Mutating a nanobody against an anti-sigma factor antagonist

The target is an anti-sigma factor antagonist from Rhodospirillales: MDYGIEVRDLEAVVSMRGRLTFNDHSKLRSLIGEMGENARKRQVLDLSALEFVDSAGIGMLLIAREEMERAAKQFVLRGAAGQVKRVLTVAQLAKIVPIED

The starting binder is a nanobody, numbered sequentially along its chain: QVQLQESGGGLVQPGGSLRLSCAASGFTLGSYYMSWVRQAPGEGREWVSYIGESGSHTYYADSVKGRFTIARDNVKNTLYLLMDSLKSDDTAVYYCARVTGLWVGKRITPRYDVWGQGTQVTVSS

Computed backbone of the complex, before any changes:
Amino acid sequence: MDYGIEVRDLEAVVSMRGRLTFNDHSKLRSLIGEMGENARKRQVLDLSALEFVDSAGIGMLLIAREEMERAAKQFVLRGAAGQVKRVLTVAQLAKIVPIED
Amino acid sequence: QVQLQESGGGLVQPGGSLRLSCAASGFTLGSYYMSWVRQAPGEGREWVSYIGESGSHTYYADSVKGRFTIARDNVKNTLYLLMDSLKSDDTAVYYCARVTGLWVGKRITPRYDVWGQGTQVTVSS
């Protein structure tokens, strides 16, 4: 998985690309660190370029949500499609993390 | 007016040290990641280092790792680059730049929206 972060006036947008699996845990910890470091209260994770996620990847998204909650920040998912959308739906992630289009 | 102004460049012998400063005006430095970028004569811009908003996240290009230290003083609204063990291929104009984003793949690639005017560093025997 590769990621980019764009820091805007009111939000930070993190874009993921490729595959989110257990092998990405160190990159995900770095990404969570970047979301915690910037001063924006709204952190958006854009999944539109993400092609694959497994159960380890879902657990990592939940860790990111918990860390943003501890930092008093809003954490929102956006743009999931294909396999990623199906996995998020089965995991009922919308009950835990706001999902926007 | 959002501005960045570098200072502290000069002529130095190989093995020497310099401290560059970058004074920010028109915005709160502590709200942004900041970078140092250099440009040698006739070459493209080369990323040197970046620092997170609080100063706890620092990253360096391999060419300067262990020799350069990026730092910030958010109270004084100033960014620093401490350069030790200078080499002739460190000769360049050094810019500070305000970061708007990062790409993290095989390497880290910052994106910038505000640039300083630069300060010349010349390492010559």

All structures and outcomes here come from computation, not from laboratory measurement.

Step 1. Problem: If the binder's serine 31 to alanine mutation is made in CDR1, does binding suffer? Solution: No, it is predicted to hold steady. Ser31 hydrogen-bonds to the target's Arg40 through its backbone, and alanine does the same, so the hydroxyl seems dispensable. The starting design remains the parent, the best design so far, on which the next step builds.

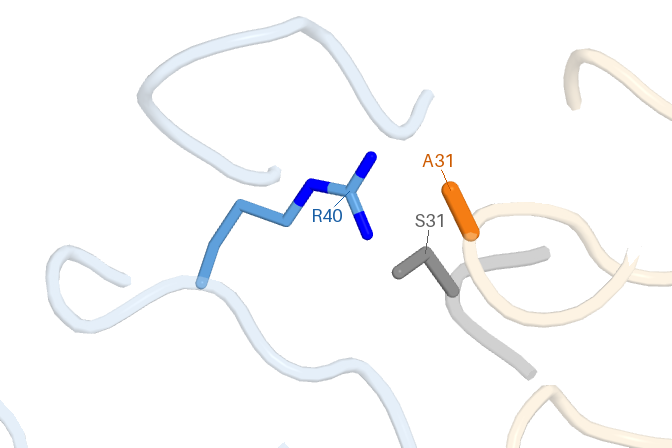
Serine 31 to alanine beside the target's Arg40, with the old side chain gray, the new one orange and target residues blue. Dashes in these pictures mark polar contacts in a single prediction; the text goes by what most predictions agree on, which may be fewer bonds.

Step 2. Problem: Do tyrosine 32 to tryptophan and tyrosine 33 to leucine, both in CDR1, push affinity up or down? Solution: Down, by prediction. Tyr32 has no stable contact, but Tyr33 hydrogen-bonds to the side chain and backbone of the target's Glu34 and rests against Glu34, Glu37 and Asn38. Losing that ring and hydroxyl may be costly, though the variant cannot be placed reliably and either mutation could be responsible. Both are dropped.

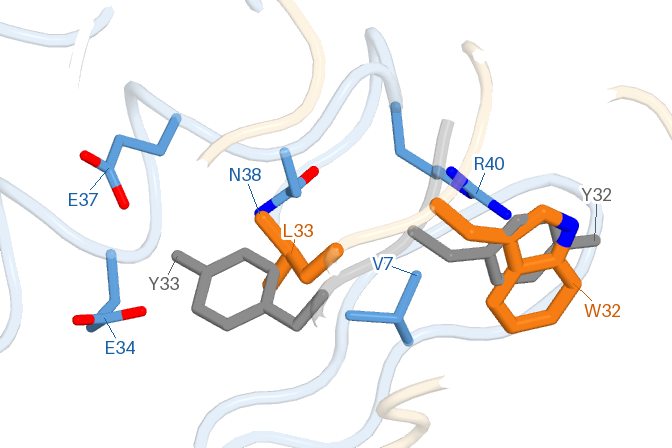
Tyrosine 33 to leucine and tyrosine 32 to tryptophan, with the target's Val7, Glu34, Glu37, Asn38 and Arg40.

Step 3. Problem: Would you expect glycine 101 to phenylalanine and arginine 111 to tyrosine, in CDR3, to help the binder engage? Solution: No, they are predicted to hinder engagement. Gly101 only grazes the target's Ile5 and Glu6, while the binder's Arg111 forms a salt bridge with that glutamate. The variant's position is uncertain, so crowding by phenylalanine and loss of the charge pair are only possible causes. The parent stays.

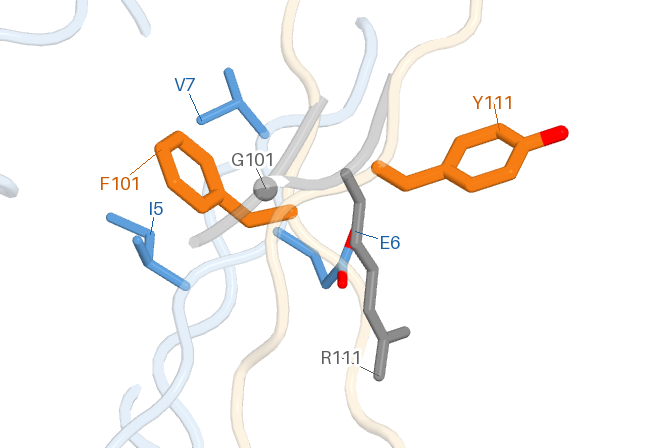
Glycine 101 to phenylalanine and arginine 111 to tyrosine, laid onto the parent's pose beside the target's Ile5, Glu6 and Val7.

Step 4. Problem: Where does a variant with glutamate 53 to threonine in CDR2 and arginine 111 to histidine land relative to the parent? Solution: Below it, with no dependable model of the complex. Glu53 forms a salt bridge with the target's Arg40, lies against Asn38 and hydrogen-bonds to Glu37 and Ala39. Short, neutral threonine and mostly uncharged histidine probably forfeit the salt bridges at both binder positions. Neither is kept.

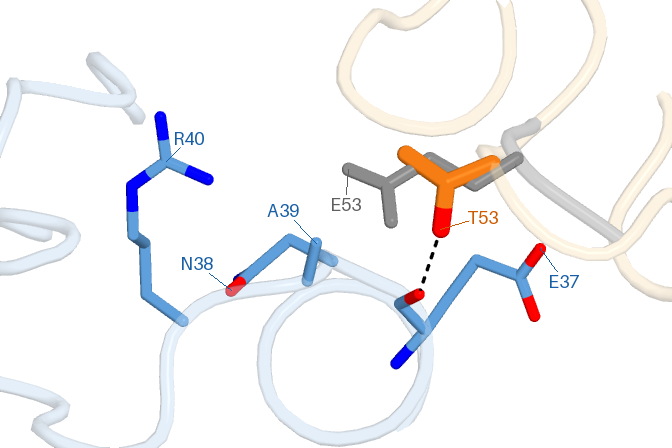
Glutamate 53 to threonine, with the target's Glu37, Asn38, Ala39 and Arg40.

Step 5. Problem: With serine 56 to histidine in CDR2 and glycine 105 to tyrosine in CDR3, does binding suffer? Solution: Yes, predicted binding suffers. Ser56 hydrogen-bonds to the target's Glu37, and the binder's Gly105 brushes the target's Asp2 and Lys27. The new contacts cannot be established. The loop may need glycine's small size or flexibility, but histidine could also contribute. The parent stands.

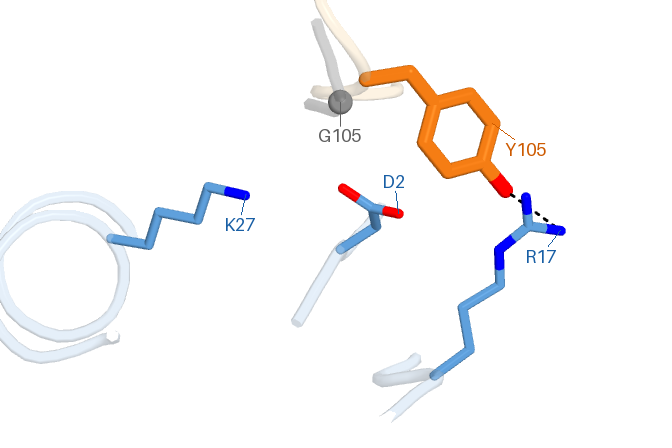
Glycine 105 to tyrosine, with the target's Asp2, Arg17 and Lys27.

Step 6. Problem: In your opinion, does tryptophan 103 to isoleucine in CDR3 move affinity up or down? Solution: Down, the computation says. Trp103 lies across Asp2, Tyr3, Gly4 and Arg17 on the target's strands. With isoleucine, no convincing complex emerges, probably because a small branched side chain cannot cover the same surface as a broad, flat ring. Tryptophan stays.

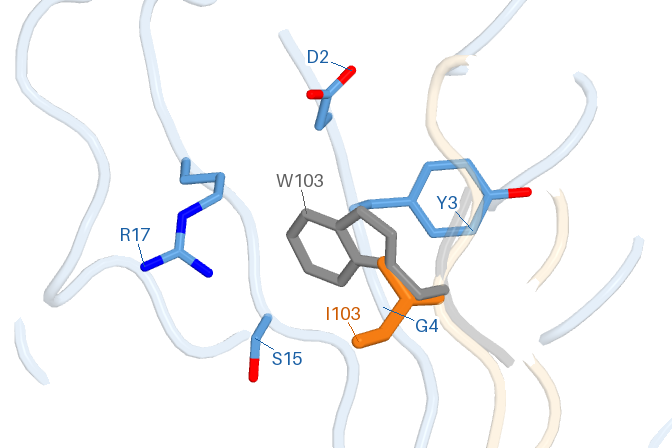
Tryptophan 103 to isoleucine, with the target's Asp2, Tyr3, Gly4, Ser15 and Arg17.

Step 7. Problem: Should glycine 101 to threonine and tryptophan 103 to leucine help this binder engage the target? Solution: No, they are expected to hinder it. Again the binder cannot be positioned with confidence. Leucine, like isoleucine, lacks the ring that covers the target's strands, although added bulk at position 101 may matter too. Both are discarded.

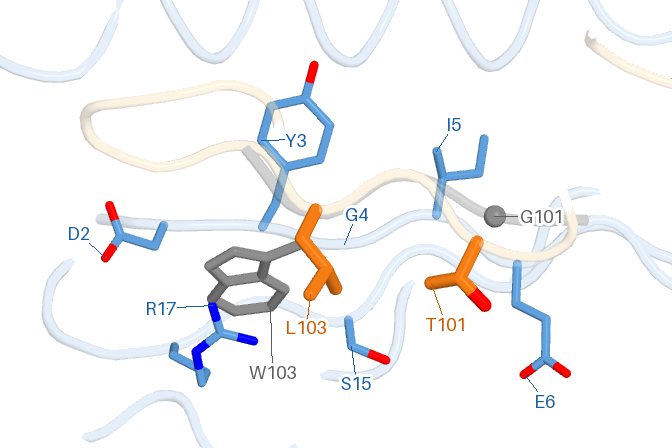
Tryptophan 103 to leucine and glycine 101 to threonine, with the target's Asp2 through Glu6, Ser15 and Arg17.

Step 8. Problem: Where does a binder with tyrosine 33 to arginine and, in CDR2, glycine 52 to asparagine rank against the parent? Solution: On par, by prediction. Arg33 exchanges tyrosine's contacts for a hydrogen bond to the backbone of the target's Ile5. Asn52 hydrogen-bonds to the target's Glu37, which glycine scarcely reaches. However, the binder's Glu53 loses its salt bridge and hydrogen bonds, so gains and losses may cancel. The parent is unchanged.

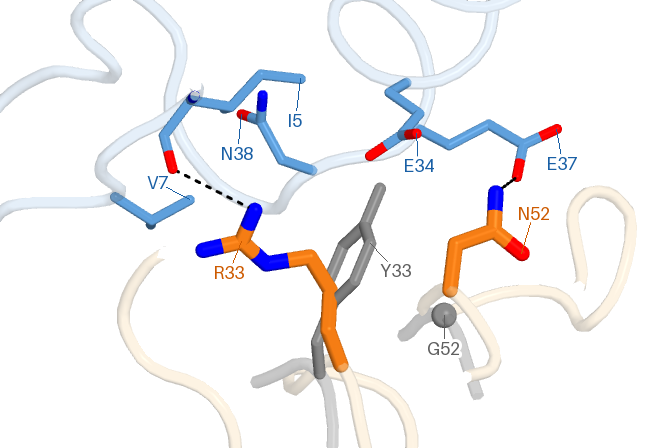
Tyrosine 33 to arginine and glycine 52 to asparagine, with the target's Ile5, Val7, Glu34, Glu37 and Asn38.

Step 9. Problem: If CDR2 takes tyrosine 50 to asparagine and serine 56 to tyrosine, does binding suffer? Solution: No, modelled binding holds steady. Position 50 gives up a marginal contact with the target's Glu34, and Tyr56 bonds to the target's Glu37 through its own backbone. The binder's Tyr33 loses some packing, perhaps offset as its Tyr59 hydrogen-bonds to Glu34 and its Ser54 settles against Glu37. Neither mutation carries forward.

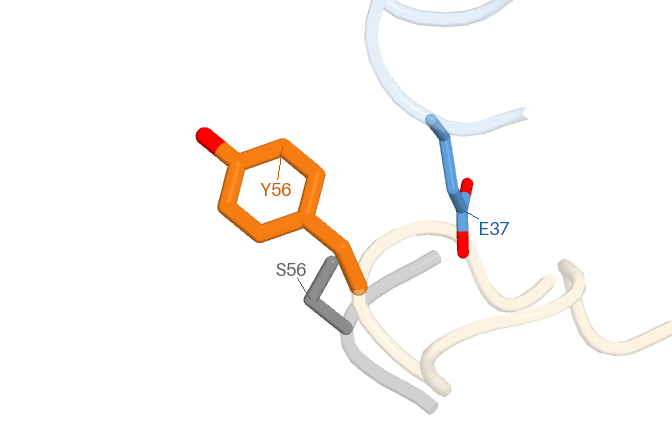
Serine 56 to tyrosine, with the target's Glu37.

Step 10. Problem: Which way do the binder mutations serine 54 to lysine and leucine 102 to histidine push affinity? Solution: Up, by prediction. In CDR3, His102 keeps leucine's backbone bond with the target's Ile5 and trades packing there for a hydrogen bond to Glu34. In CDR2, Lys54 loses serine's bonds to the target's Glu37, and the binder's Tyr33 also sheds contacts. The histidine bond or lysine's positive charge near an acidic helix may outweigh these losses. Both enter the new parent.

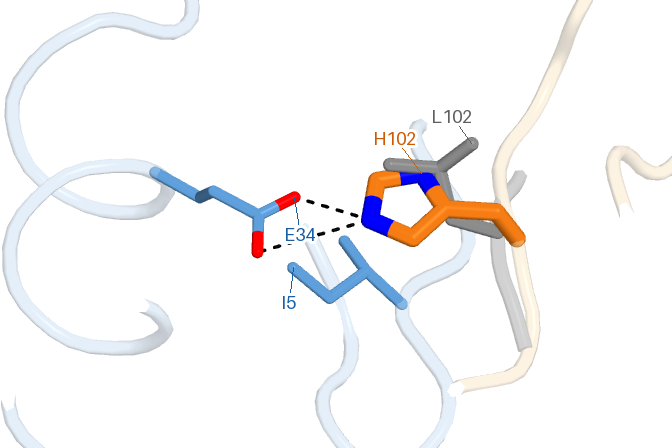
Leucine 102 to histidine, with the target's Ile5 and Glu34.

Step 11. Problem: Would you expect valine 99 to threonine and histidine 102 to serine, in CDR3, to aid engagement? Solution: No, predicted engagement seems unaffected. Position 99 has no lasting target contact either way. Ser102 keeps the backbone bond to the target's Ile5 but loses the bond to Glu34. New hydrogen bonds from the binder's Tyr33 and His57 to the target's helix may compensate. The parent stays.

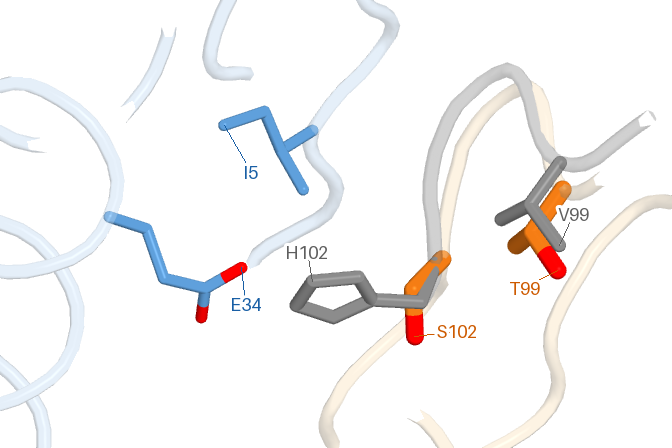
Histidine 102 to serine and valine 99 to threonine, with the target's Ile5 and Glu34.

Step 12. Problem: Where do histidine 102 to phenylalanine and valine 104 to aspartate place the binder relative to the parent? Solution: Far below it, with no trustworthy predicted arrangement. In CDR3, Val104 pairs backbones with the target's Tyr3 and nestles against it. Aspartate would bring a negative charge to that spot, near the target's Asp2, while phenylalanine cannot make histidine's side-chain hydrogen bond. Either could hurt, and neither is kept.

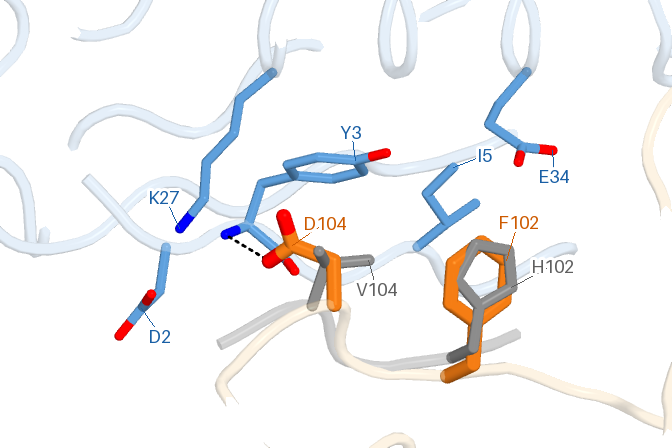
Valine 104 to aspartate and histidine 102 to phenylalanine, with the target's Asp2, Tyr3, Ile5, Lys27 and Glu34.

Step 13. Problem: If CDR3 receives threonine 100 to valine and histidine 102 to isoleucine, does binding suffer? Solution: No, computed binding stays about level. The positions keep their backbone bonds to the target's Val7 and Ile5, respectively, which may explain their tolerance. Histidine's bond to the target's Glu34 disappears, while the binder's Ser56 gains one to the target's Glu37. The parent is retained.

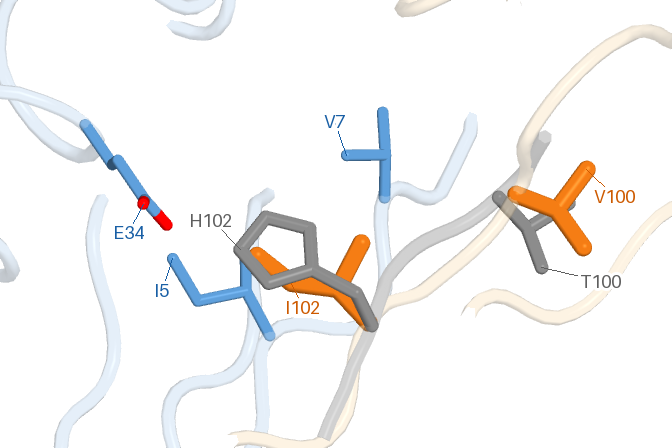
Histidine 102 to isoleucine and threonine 100 to valine, with the target's Ile5, Val7 and Glu34.

Step 14. Problem: Do you think serine 31 to aspartate and glycine 52 to serine send the binder's affinity up or down? Solution: Up, in the prediction. Asp31 keeps the backbone bond to the target's Arg40, and its charge may suit that arginine. Ser52 adds a hydrogen bond to the target's Glu37, as does the binder's Ser56, and the binder's Tyr33 now leans on the target's Glu34. The credit cannot be divided, and both mutations join the parent.

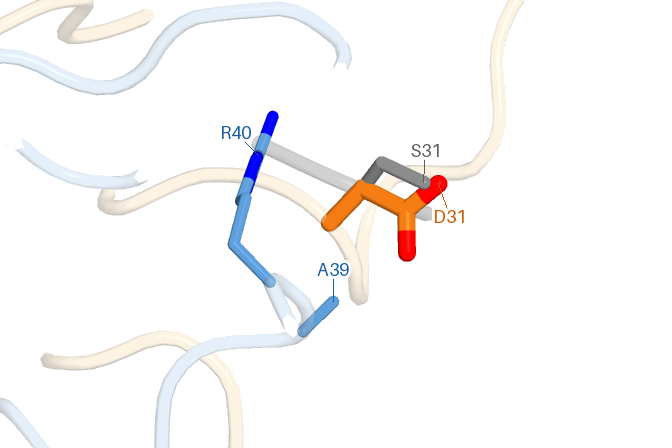
Serine 31 to aspartate, with the target's Ala39 and Arg40.

Step 15. Problem: Should leucine 29 to phenylalanine in CDR1 and threonine 100 to isoleucine help the binder engage? Solution: Yes, they are predicted to help. Neither residue at 29 holds a target contact, and Ile100 keeps the backbone pairing with the target's Val7. The binder's Asp31 gains packing against the target's Ala39, so CDR1 may shift subtly, though the cause is unclear. Both carry forward.

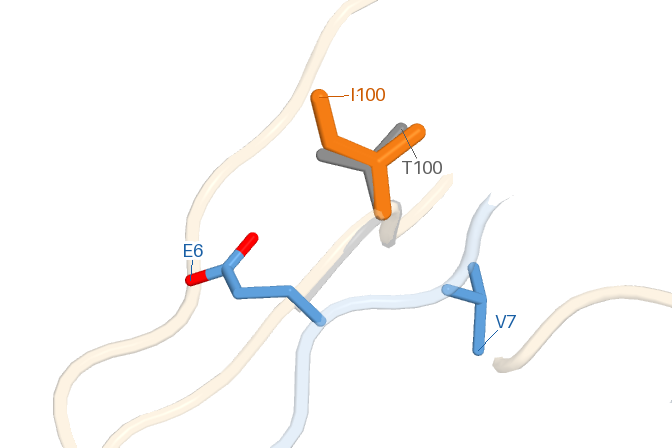
Threonine 100 to isoleucine, with the target's Glu6 and Val7.

Step 16. Problem: Where does proline 110 to leucine, in CDR3, land relative to the parent? Solution: Above it, by prediction. Neither residue consistently touches the target, and the binder's Tyr33 loses its packing against the target's Glu34, so the contacts do not explain the gain. Removing proline's backbone constraint might let the loop settle differently. The mutation is kept.

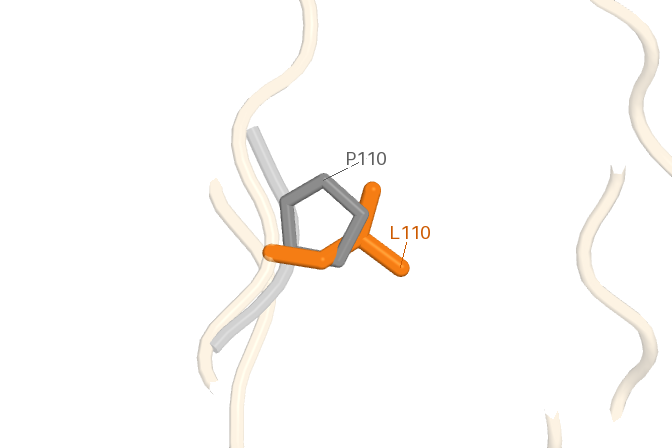
Proline 110 to leucine, with no target residue near enough to draw.

The overall best design is that of step 16, which ranks far above the start and has a confidently predicted interface. It carries Phe29, Asp31, Ser52, Lys54, Ile100, His102 and Leu110.

Its sequence is: QVQLQESGGGLVQPGGSLRLSCAASGFTFGDYYMSWVRQAPGEGREWVSYISEKGSHTYYADSVKGRFTIARDNVKNTLYLLMDSLKSDDTAVYYCARVIGHWVGKRITLRYDVWGQGTQVTVSS

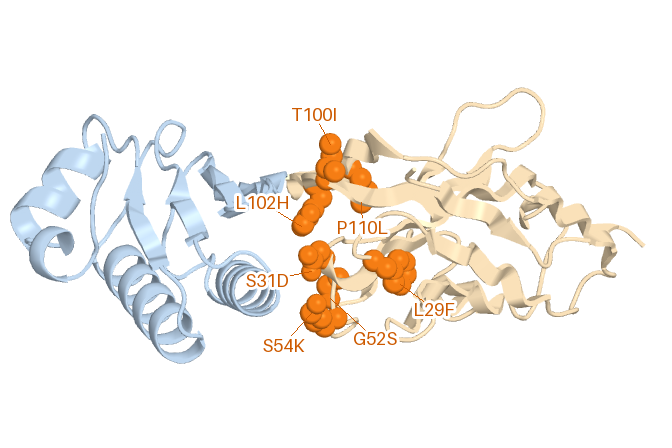
The whole final complex, with the target pale blue, the binder pale orange and side chains that differ from the start as orange spheres.

What, then, does this target want? The predictions favor a CDR3 whose positions 100, 102 and 104 pair backbones with the target's Val7, Ile5 and Tyr3. Binder positions 100 and 102 accept several side chains, with isoleucine and histidine in the best design. Alongside them, the favored binder has a broad tryptophan ring at 103, nonpolar valine at 104 and positive Arg111 opposite the target's Glu6.

On the target's acidic helix, the predictions favor hydrogen-bond donors. Its Glu34 takes the binder's Tyr33 and His102, and its Glu37 takes the binder's Ser52, Ser56, His57 and, in the final complex, the Lys54 backbone. Near the target's Arg40, acidic binder residues appear suitable, with Glu53 forming the salt bridge and Asp31 close by. Leu110 shows that a binder position without steady contact can also matter.

The clearest thing to avoid in the binder is an aliphatic replacement for Trp103. Paired mutations also argue, less directly, against enlarging Gly101 or Gly105, placing an acid at 104, removing the Arg111 charge, or combining Trp32 with Leu33.